Fitting a nanobody to a DUF4166 domain

A protein surface that mixes charged, polar and oily groups poses an awkward chemical problem. A binder has to strip water from it, and each polar group it covers needs a new partner to make up for the loss. The target here, a DUF4166 domain-containing protein from Thiotrichaceae, offers such a surface: strands carrying lysine, glutamate and isoleucine, bordered by loops with aspartate and asparagine.

The target sequence, which may be one domain of the full protein: MKQKSLMQQALGEQWHKLPQALKNHYRVNEQGENSAEGKLNIYYPWFMQLPLTFMRLFGALVNRRGKNLDTKVSKTMKGDSEYWHRIIEFPNGKQINFNSIFVTNGHNEFIEYINSVLGLKMTAFVEDNKLRYESNGYVLKLGKLKIPIPEWLALGHASIVEWEYDKNDPQTFAMDFRIKHPLFGEVFCYEGKFITQLETESK

The starting nanobody: QVQLVESGGGLVQAGDSLRLSCAASGRRFALYTMGWFRQAPGKERERVASIEPFGDSTDYADSVKGRFTISRDNAKRTLYLQMNTLKPEDTAVYYCAAQDSKGRLYWGQGTQVTVSS

Folding the sequences together gives this model.
């Protein structure tokens, strides 16, 4: 039986609506692995510099701006969890690791944990041949207890859009990630284009 | 460690068009900044046109703006240069180049373009 990725499980019937480029990105091989590499642009307002730097202590987000940054993403499915490792390389040779663990939360919802305690609930769906995620609050995990935290009390609402960049090349895709706070506006953004390691499956 | 092979050069008359191609090895083609350079006899090599990774933006030398068009087909791993309204001063060896994120340049062997009046 072929192993289903977490996104494949979350989308259910909507999986078949994905452009091939996104199927290639979100599937895993028989070892539960896949990867992508590409270029990333990172933007945020000046007042976010200190908050983002503080968040780096917890492994969250990125506290450094840049354009055309070499970025490698690898994923590994282990049991019911999907581990994502992101390495972003900056011009001076500095690297930032942005890692997370995804778990399903049923019915098109999953939680992205940046550590064993703090997570972001997200709903995934397919619209207009694009994959969209919309956040649905933050979660503080204390053992079995999951304490909801409203988005306005944290960074705000996270939105991700991913799409087929080049119809002639199903190995490439584009993505846009933004966090918009109801009081402070857009507080964080990255966007880029990537090449997926796994190819389109035969059959 | 990309290998680049140019083609499409030749002898044409002023006012003619010519299309250069550059075949690239490797899957990482889309990640390179690609460009065309040219070198006339006794002159230093000059940049003619460049195109960013994934084809996001292009840039041209002033001497070729409006006449030359750079493009890339990432699926075929091929870089193109469409040269219209050729002039005798466009006569040169044209080189395909790829630039990695460290700024290193990789070159093809070149293809001769000769424009007679």
């Amino acid at each position: 039986m072929k192993q289903k990725s977490l996104m494949q499980q979350a989308l259910g019937e909507q999986w078949h609506k994905l452009p091939q480029a996104l199927k290639n990105h979100y599937r895993v091989n028989e070892q539960g692995e896949n990867s992508a590499e590409g270029k990333l642009n990172i933007y945020y307002p000046w007042f976010m510099q200190l908050p983002l730097t503080f968040m780096r202590l917890f492994g969250a987000l990125v506290n450094r701006r840049g354009k055309n940054l070499d970025t490698k993403v690898s994923k590994t499915m282990k049991g019911d969890s999907e581990y994502w490792h992101r390495i972003i390389e900056f011009p001076n040779g500095k690297q930032i690791n942005f890692n997370s663990i995804f778990v399903t939360n049923g019915h098109n919802e999953f939680i992205e944990y940046i550590n064993s305690v703090l997570g972001l609930k997200m709903t995934a769906f397919v619209e207009d041949n694009k994959l969209r995620y919309e956040s649905n609050g933050y979660v503080l995990k204390l053992g079995k207890l999951k304490i909801p935290i409203p988005e306005w009390l944290a960074l705000g609402h996270a939105s991700i859009v991913e799409w087929e960049y080049d119809k002639n090349d199903p190995q490439t895709f584009a993505m846009d990630f933004r966090i918009k706070h109801p009081l402070f506006g857009e507080v964080f953004c990255y966007e880029g284009k990537f090449i997926t390691q796994l190819e389109t499956e035969s059959k | 460690q990309v290998q680049l092979v140019e083609s499409g050069g030749g002898l044409v008359q002023a006012g003619d068009s010519l299309r250069l191609s550059c075949a690239a090895s490797g899957r990482r083609f889309a990640l390179y900044t690609m460009g065309w350079f040219r070198q006339a006899p006794g002159k230093e090599r000059e940049r003619v046109a460049s195109i960013e990774p994934f084809g996001d933006s292009t840039d041209y030398a002033d001497s070729v703006k409006g006449r030359f068009t750079i493009s890339r087909d990432n699926a075929k791993r091929t870089l193109y240069l469409q040269m219209n309204t050729l002039k005798p001063e466009d006569t040169a060896v044209y080189y395909c180049a790829a630039q990695d994120s460290k700024g290193r340049l990789y070159w093809g062997q070149g293809t001769q373009v000769t424009v007679s009046s």

All structures and binding effects described here come from computer prediction, with no laboratory test behind them. Residues are numbered sequentially along each chain, without an antibody numbering scheme.

At the start, the binder's CDR1 loop lies over target E37, G38 and I195, its CDR2 reaches target K39, Y165 and K193, and its CDR3 touches target D70 and E89. Each mutant is built on the baseline, the best design so far, and its edits carry forward only if it beats that baseline.

The first mutant combines A30M and L31I in CDR1 with F54M in CDR2, and it comes out ahead in the prediction. Where binder A30 touched only target I195, methionine also reaches Y165, T172 and K193, with a backbone hydrogen bond to K193. Binder I31 keeps target G38 and I195 but trades E37 for K39. Binder F54 lay against target Y165 and K193 through I195, whereas M54 stretches across K39, N41 and E191 through K193 and makes a backbone hydrogen bond with N68.

The pose shifts too: binder R27 gains a salt bridge to target D169 and a hydrogen bond to Q171, while binder D56 loses its salt bridge to target K193. Flexible methionines plausibly suit the hydrocarbon stems of the target's long charged side chains, though no single edit can take the credit. All three enter the baseline.

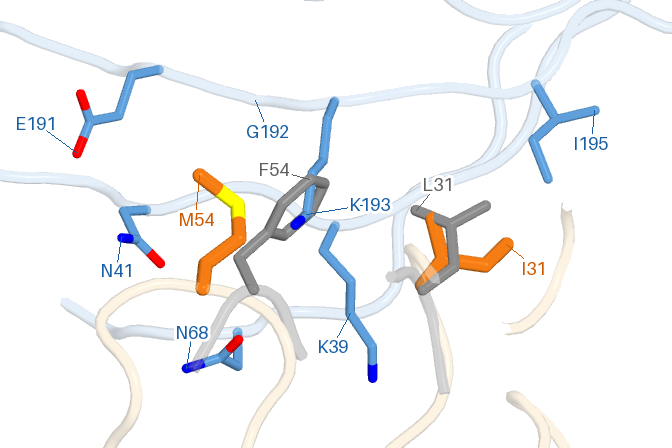
F54M and L31I near target K39, N68, K193 and I195, with the old binder laid onto the new pose, old side chains gray, new ones orange and target residues blue. Here and below, any dashes link polar atoms that lie close in one sampled model; a bond that most other predictions lack is treated as absent in the text.

With R28M, E52T and M54N, the mutant comes out far behind in the prediction, and it has no dependable placement on the target. In the baseline, binder R28 forms a salt bridge with target E37, and binder E52 touches target N68. Removing that bridge while making position 54 shorter and more polar may cost both loops their hold.

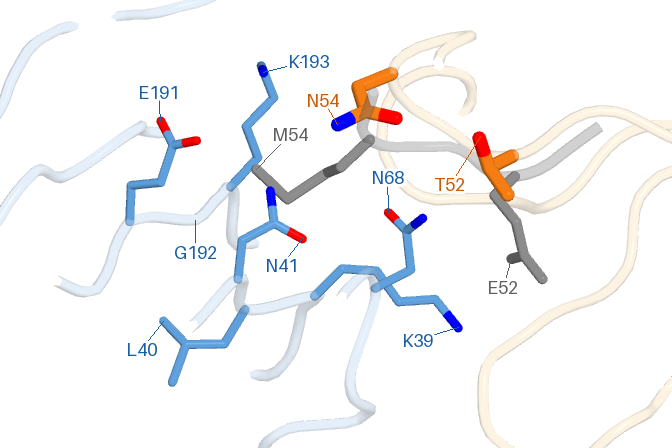
M54N and E52T with target K39, N41, N68 and K193.

R27S, M54Q and the CDR3 edit S101N together land far behind in the prediction, with the binding position unresolved. Serine lacks the reach and charge that binder R27 brings to target D169. Glutamine is about as long as methionine but has a polar tip, and asparagine adds bulk where binder S101 meets target D70. Any of these could contribute.

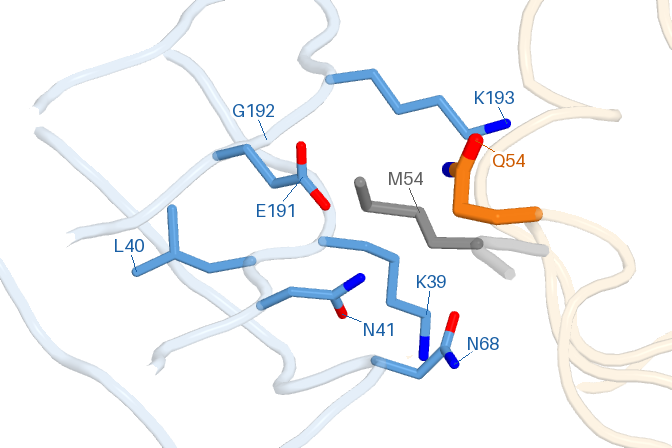
M54Q laid onto the baseline pose, beside target K39, N41, E191 and K193.

R28Y, a single CDR1 edit, comes out behind in the prediction. Tyrosine keeps the arginine's contact with target I195, but the salt bridge to E37 goes and no hydrogen bond replaces it. Binder I31 picks up target E37, while binder M30 loses target I195 and its backbone bond to K193. On this baseline, the swap appears to loosen the neighboring part of the loop.

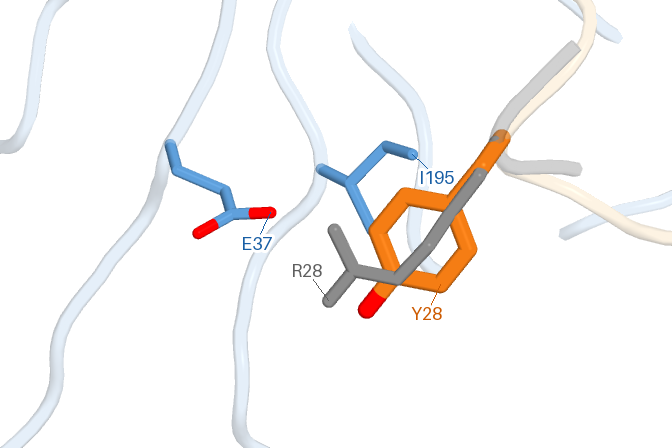
R28Y next to target E37 and I195.

The prediction puts the mutant with M30Q, I31E and S101H far behind, and cannot place it reliably. Binder M30 and I31 both cover target I195, which polar replacements would probably suit less well. Glutamate also brings a negative charge near target E37, and the effect of histidine beside target D70 cannot be separated out.

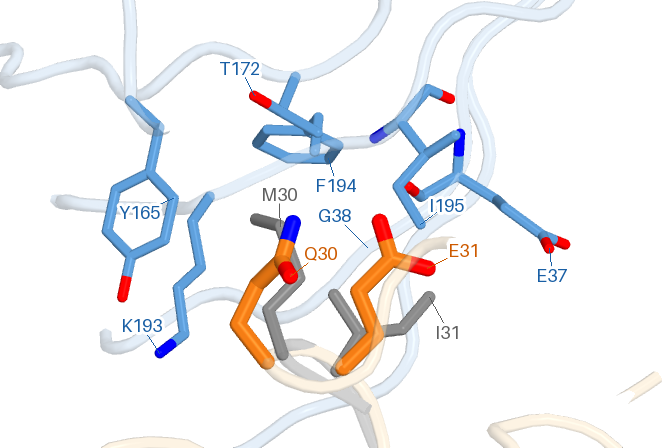
M30Q and I31E laid onto the baseline pose, with target E37, Y165, K193 and I195.

Combining I31T, P53T and M54K leaves the mutant far behind in the prediction, without a trustworthy pose. Binder P53 had rested against target K39 and N68, with a backbone bond to K193. The threonines put hydroxyls at formerly nonpolar positions, and the new lysine may be repelled by target K39 and K193 despite the nearby E191.

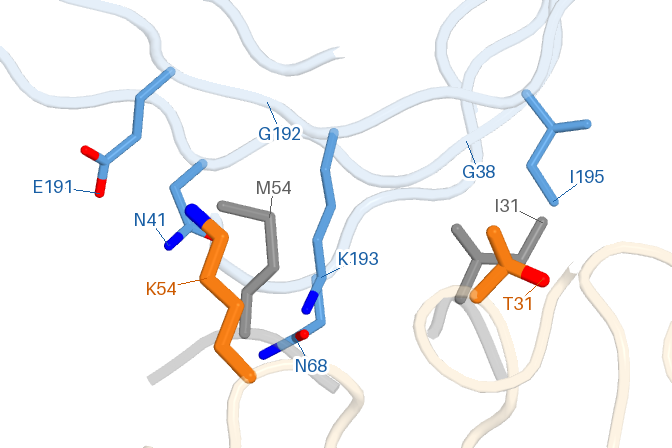
M54K and I31T laid onto the baseline pose, among target G38, E191, K193 and I195.

I31R, T33S and E52R come out far behind in the prediction, and the docking is uncertain. Binder T33 has no consistent target contact to lose, so suspicion falls on the arginines. One replaces a compact side chain over target G38 and I195, and the other reverses a charge beside target N68, close to K67.

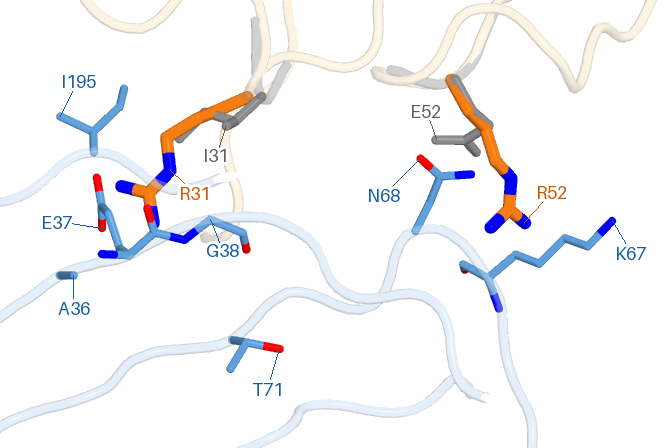
I31R and E52R laid onto the baseline pose, near target E37, G38, K67 and N68.

A mutant carrying R27F, M30A and K102E falls far behind in the prediction, with no clear binding arrangement. Phenylalanine cannot reproduce binder R27's bonds to target D169 and Q171, and alanine gives up methionine's reach toward target Y165 and T172. Binder K102 makes no regular contact in this baseline, so contacts say little about its part.

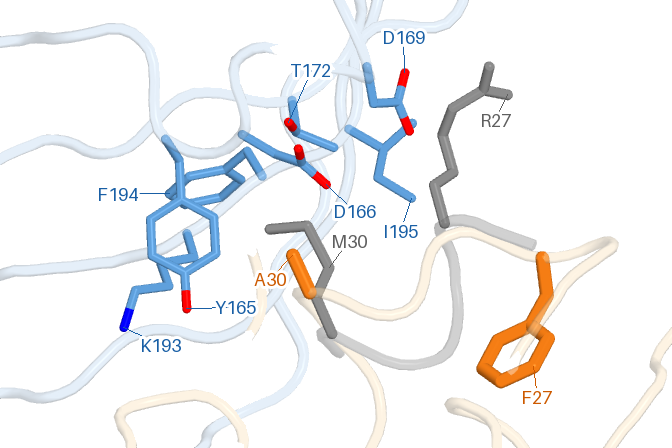
M30A and R27F with target Y165, D169, T172 and I195.

Next are M34V in CDR1 and E52P and P53A in CDR2, which come out ahead in the prediction. The binder's proline effectively moves back one place. At 52 it touches target N68, as the glutamate did. Binder A53 keeps the old contact with target K39 and backbone bond to K193, and adds a backbone bond to N68. Binder T33 now hydrogen-bonds to target N68 as well.

Unlike proline, alanine has a backbone NH to donate, so the rearranged loop may satisfy the target's asparagine better. Binder position 34 has no lasting contact before or after, and the separate contributions are unknown. All three edits join the baseline.

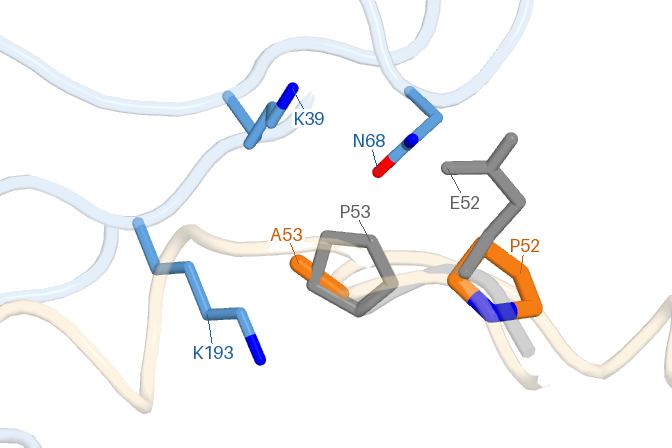
P53A and E52P beside target K39, N68 and K193.

On its own, R27N comes out behind in the prediction. Asparagine hydrogen-bonds to target D169 and touches T172 and I195, but the arginine's salt bridge and its bond to Q171 are gone. Binder M30 also loses target I195 and its backbone bond to K193. The shorter, neutral side chain seems only a partial substitute.

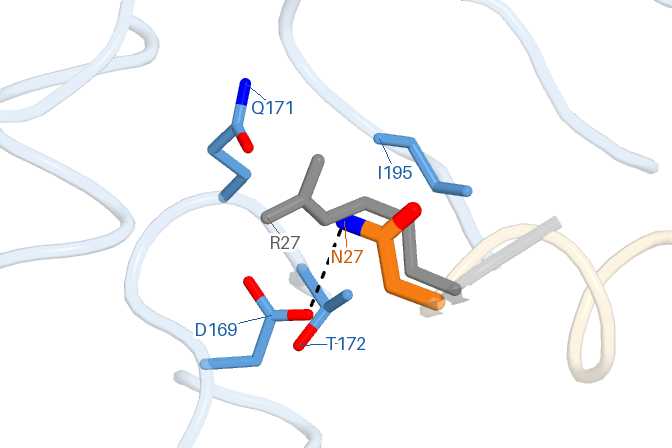
R27N with target D169, Q171, T172 and I195.

The set R27K, R28E and I31T ends up far behind in the prediction, with no credible pose. Glutamate turns binder 28's attraction to target E37 into a likely repulsion. Meanwhile, lysine offers target D169 and Q171 fewer bonding options than arginine, and threonine gives target I195 less nonpolar cover than isoleucine.

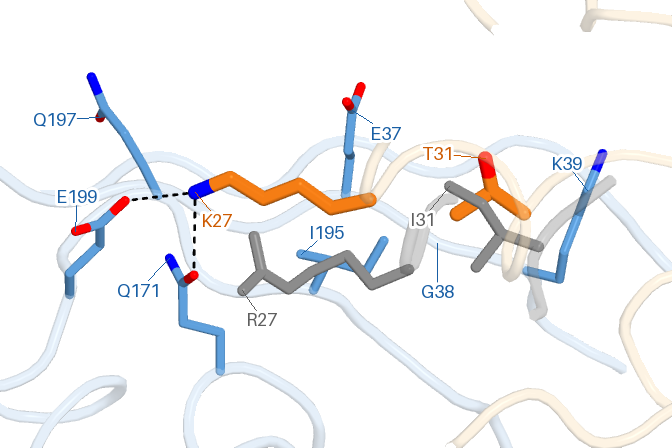
R27K and I31T with target E37, G38, Q171 and I195.

R28Y, made on the baseline that now includes V34, P52 and A53, comes out ahead in the prediction. Here the tyrosine replaces the salt bridge to target E37 with a hydrogen bond and also lies against I195, and binder M30 keeps its contacts. This is the same edit that trailed earlier, when it made no bond to E37. The intervening edits may position CDR1 so that both ring and hydroxyl find partners, which would make the edit's value depend on its surroundings. Y28 becomes part of the baseline.

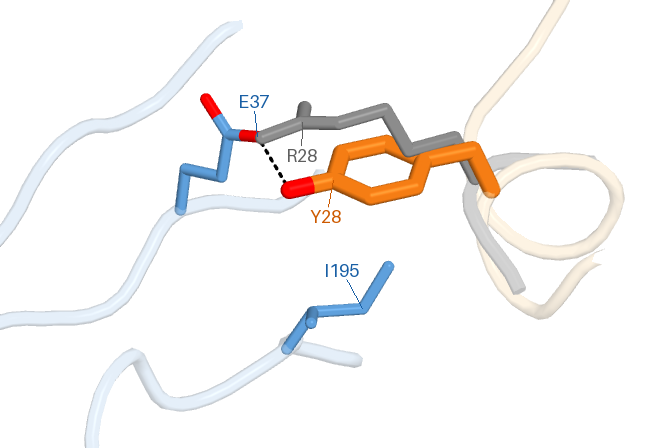
R28Y beside target E37 and I195.

A53R, M54P and S101T put the mutant far behind in the prediction, and its placement is in doubt. Arginine brings bulk and positive charge to binder A53's spot by target K39 and K193. Proline removes methionine's reach and the backbone NH at 54, which could upset the bond to target N68. Threonine beside target D70 is the mildest change, but is not tested alone.

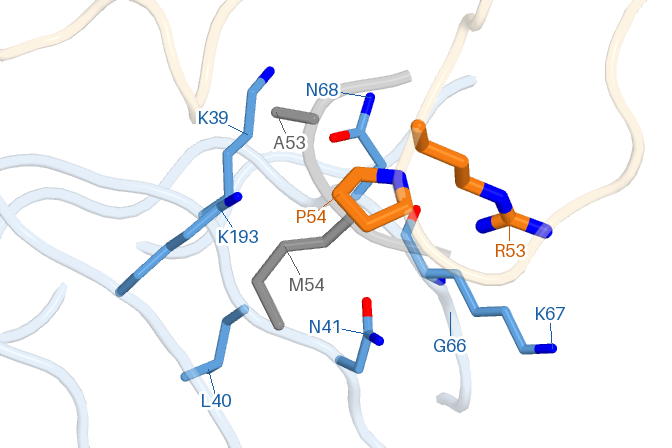
M54P and A53R laid onto the baseline pose, near target K39, N41, N68 and K193.

For R27N, M30G and I31V, the prediction is far behind the baseline and yields no reliable complex. Each edit shortens a binder side chain that touches target I195, probably leaving that patch poorly covered. R27N has already trailed alone, and glycine may also make the loop floppier.

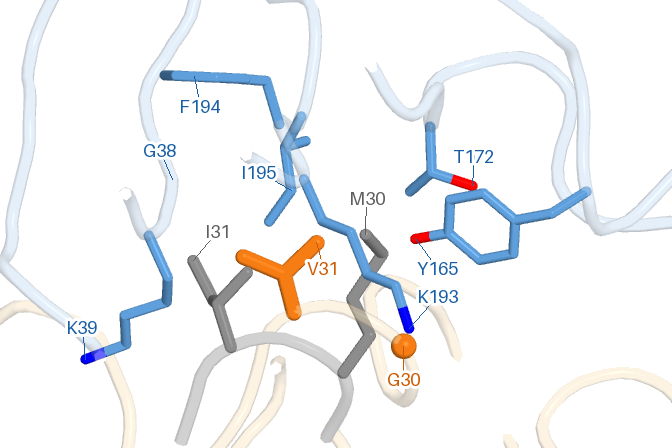
I31V and M30G with target G38, Y165, K193 and I195.

M30A, A53L and M54N come out far behind in the prediction, with the binder's position unsettled. The mutant gives up both of the methionines that flank target K193. Leucine may also crowd the place where binder A53 brings the backbone close to target N68.

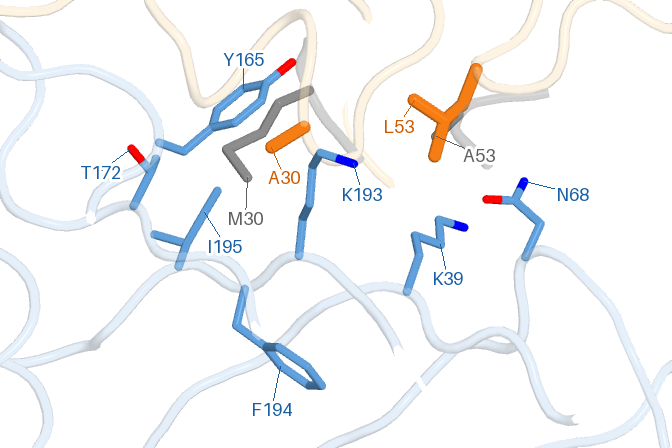
M30A and A53L among target K39, N68, Y165 and K193.

The single edit R27K comes out far behind in the prediction. Lysine still touches target D169, Q171 and I195 and hydrogen-bonds to Q171, but loses T172 and the salt bridge to D169. Binder M30's backbone bond to target K193 and binder A53's contact with target K39 also disappear. Positive charge alone is evidently not enough, and arginine's broad, flat tip may be what engages D169 and Q171 together.

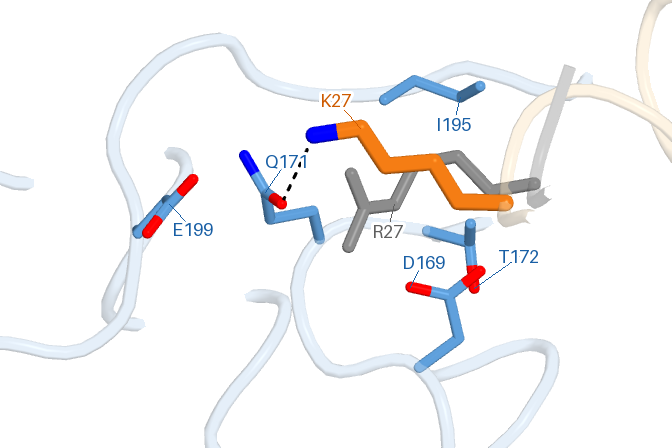
R27K near target D169, Q171, T172 and I195.

With R27S, Y28F and I31P, the mutant finishes far behind in the prediction and cannot be docked with any certainty. Serine gives up the salt bridge to target D169, phenylalanine lacks the hydroxyl available to target E37, and proline may distort CDR1 where it crosses target G38.

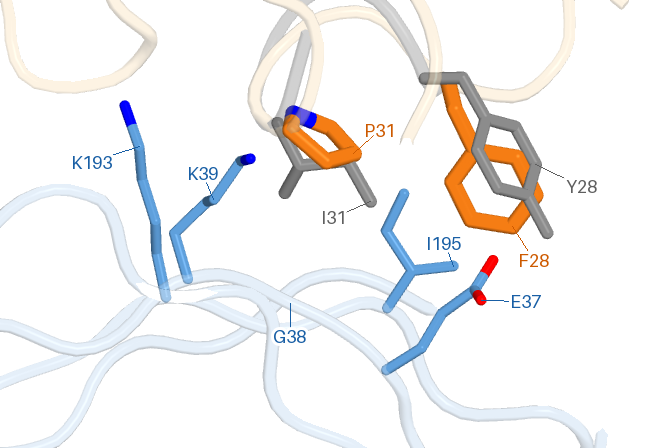
I31P and Y28F laid onto the baseline pose, with target E37, G38 and I195.

A53D, G55Q and S101H come out far behind in the prediction, again without a convincing pose. Aspartate might seem a match for target K39 and K193, but could be costly to bury in binder A53's place. Binder G55 only grazes target N41 and K67, so its role may lie in the loop's shape, and histidine is much larger than the serine by target D70. The contacts do not single out a cause.

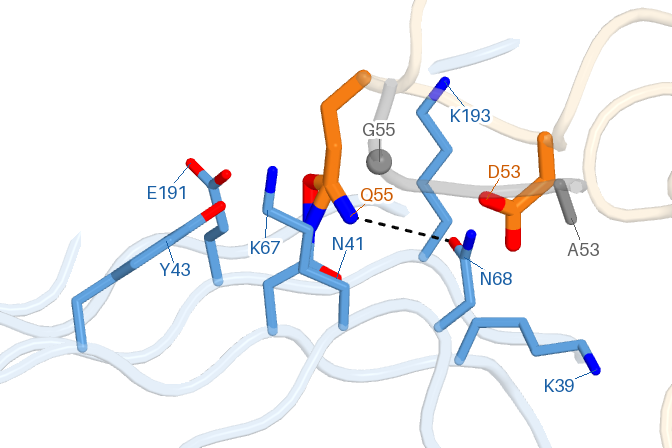
A53D and G55Q near target K39, N41, K67 and N68.

The best design overall carries R28Y, A30M, L31I, M34V, E52P, P53A and F54M. It comes out far ahead of the start in the prediction, with a moderately confident interface.

Its sequence: QVQLVESGGGLVQAGDSLRLSCAASGRYFMIYTVGWFRQAPGKERERVASIPAMGDSTDYADSVKGRFTISRDNAKRTLYLQMNTLKPEDTAVYYCAAQDSKGRLYWGQGTQVTVSS

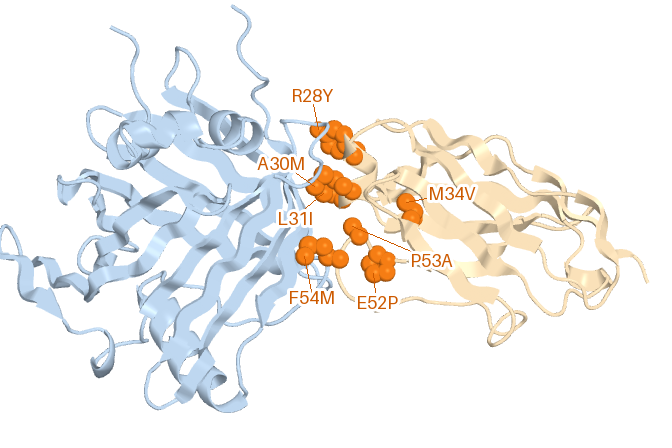
The whole final complex, with the target pale blue, the binder pale orange and side chains that differ from the start as orange spheres.

The predictions favor a binder that holds this target mainly through CDR1 and CDR2. The clearest preference is for arginine at binder 27, facing target D169 and Q171. Binder 28 should engage target E37, and tyrosine is preferred once V34, P52 and A53 are present. Methionine at binder 30 and isoleucine at 31 cover target I195 and its neighbors, while methionine at 54 spans target K39, N41 and E191 through K193.

Around target N68, the favored arrangement is binder T33, P52 and a small A53, with the backbone free to hydrogen-bond. At the edges, binder D56 pairs with target K67, framework R77 with target D166 and D169, and framework N74 with target Y165, while binder S101 touches target D70.

The predictions argue against replacing binder R27, even with lysine. They also discourage small, polar or charged replacements at binder 30, 31 and 54, and bulky or charged ones at 53, though those warnings rest on combined edits and are less certain for any one position.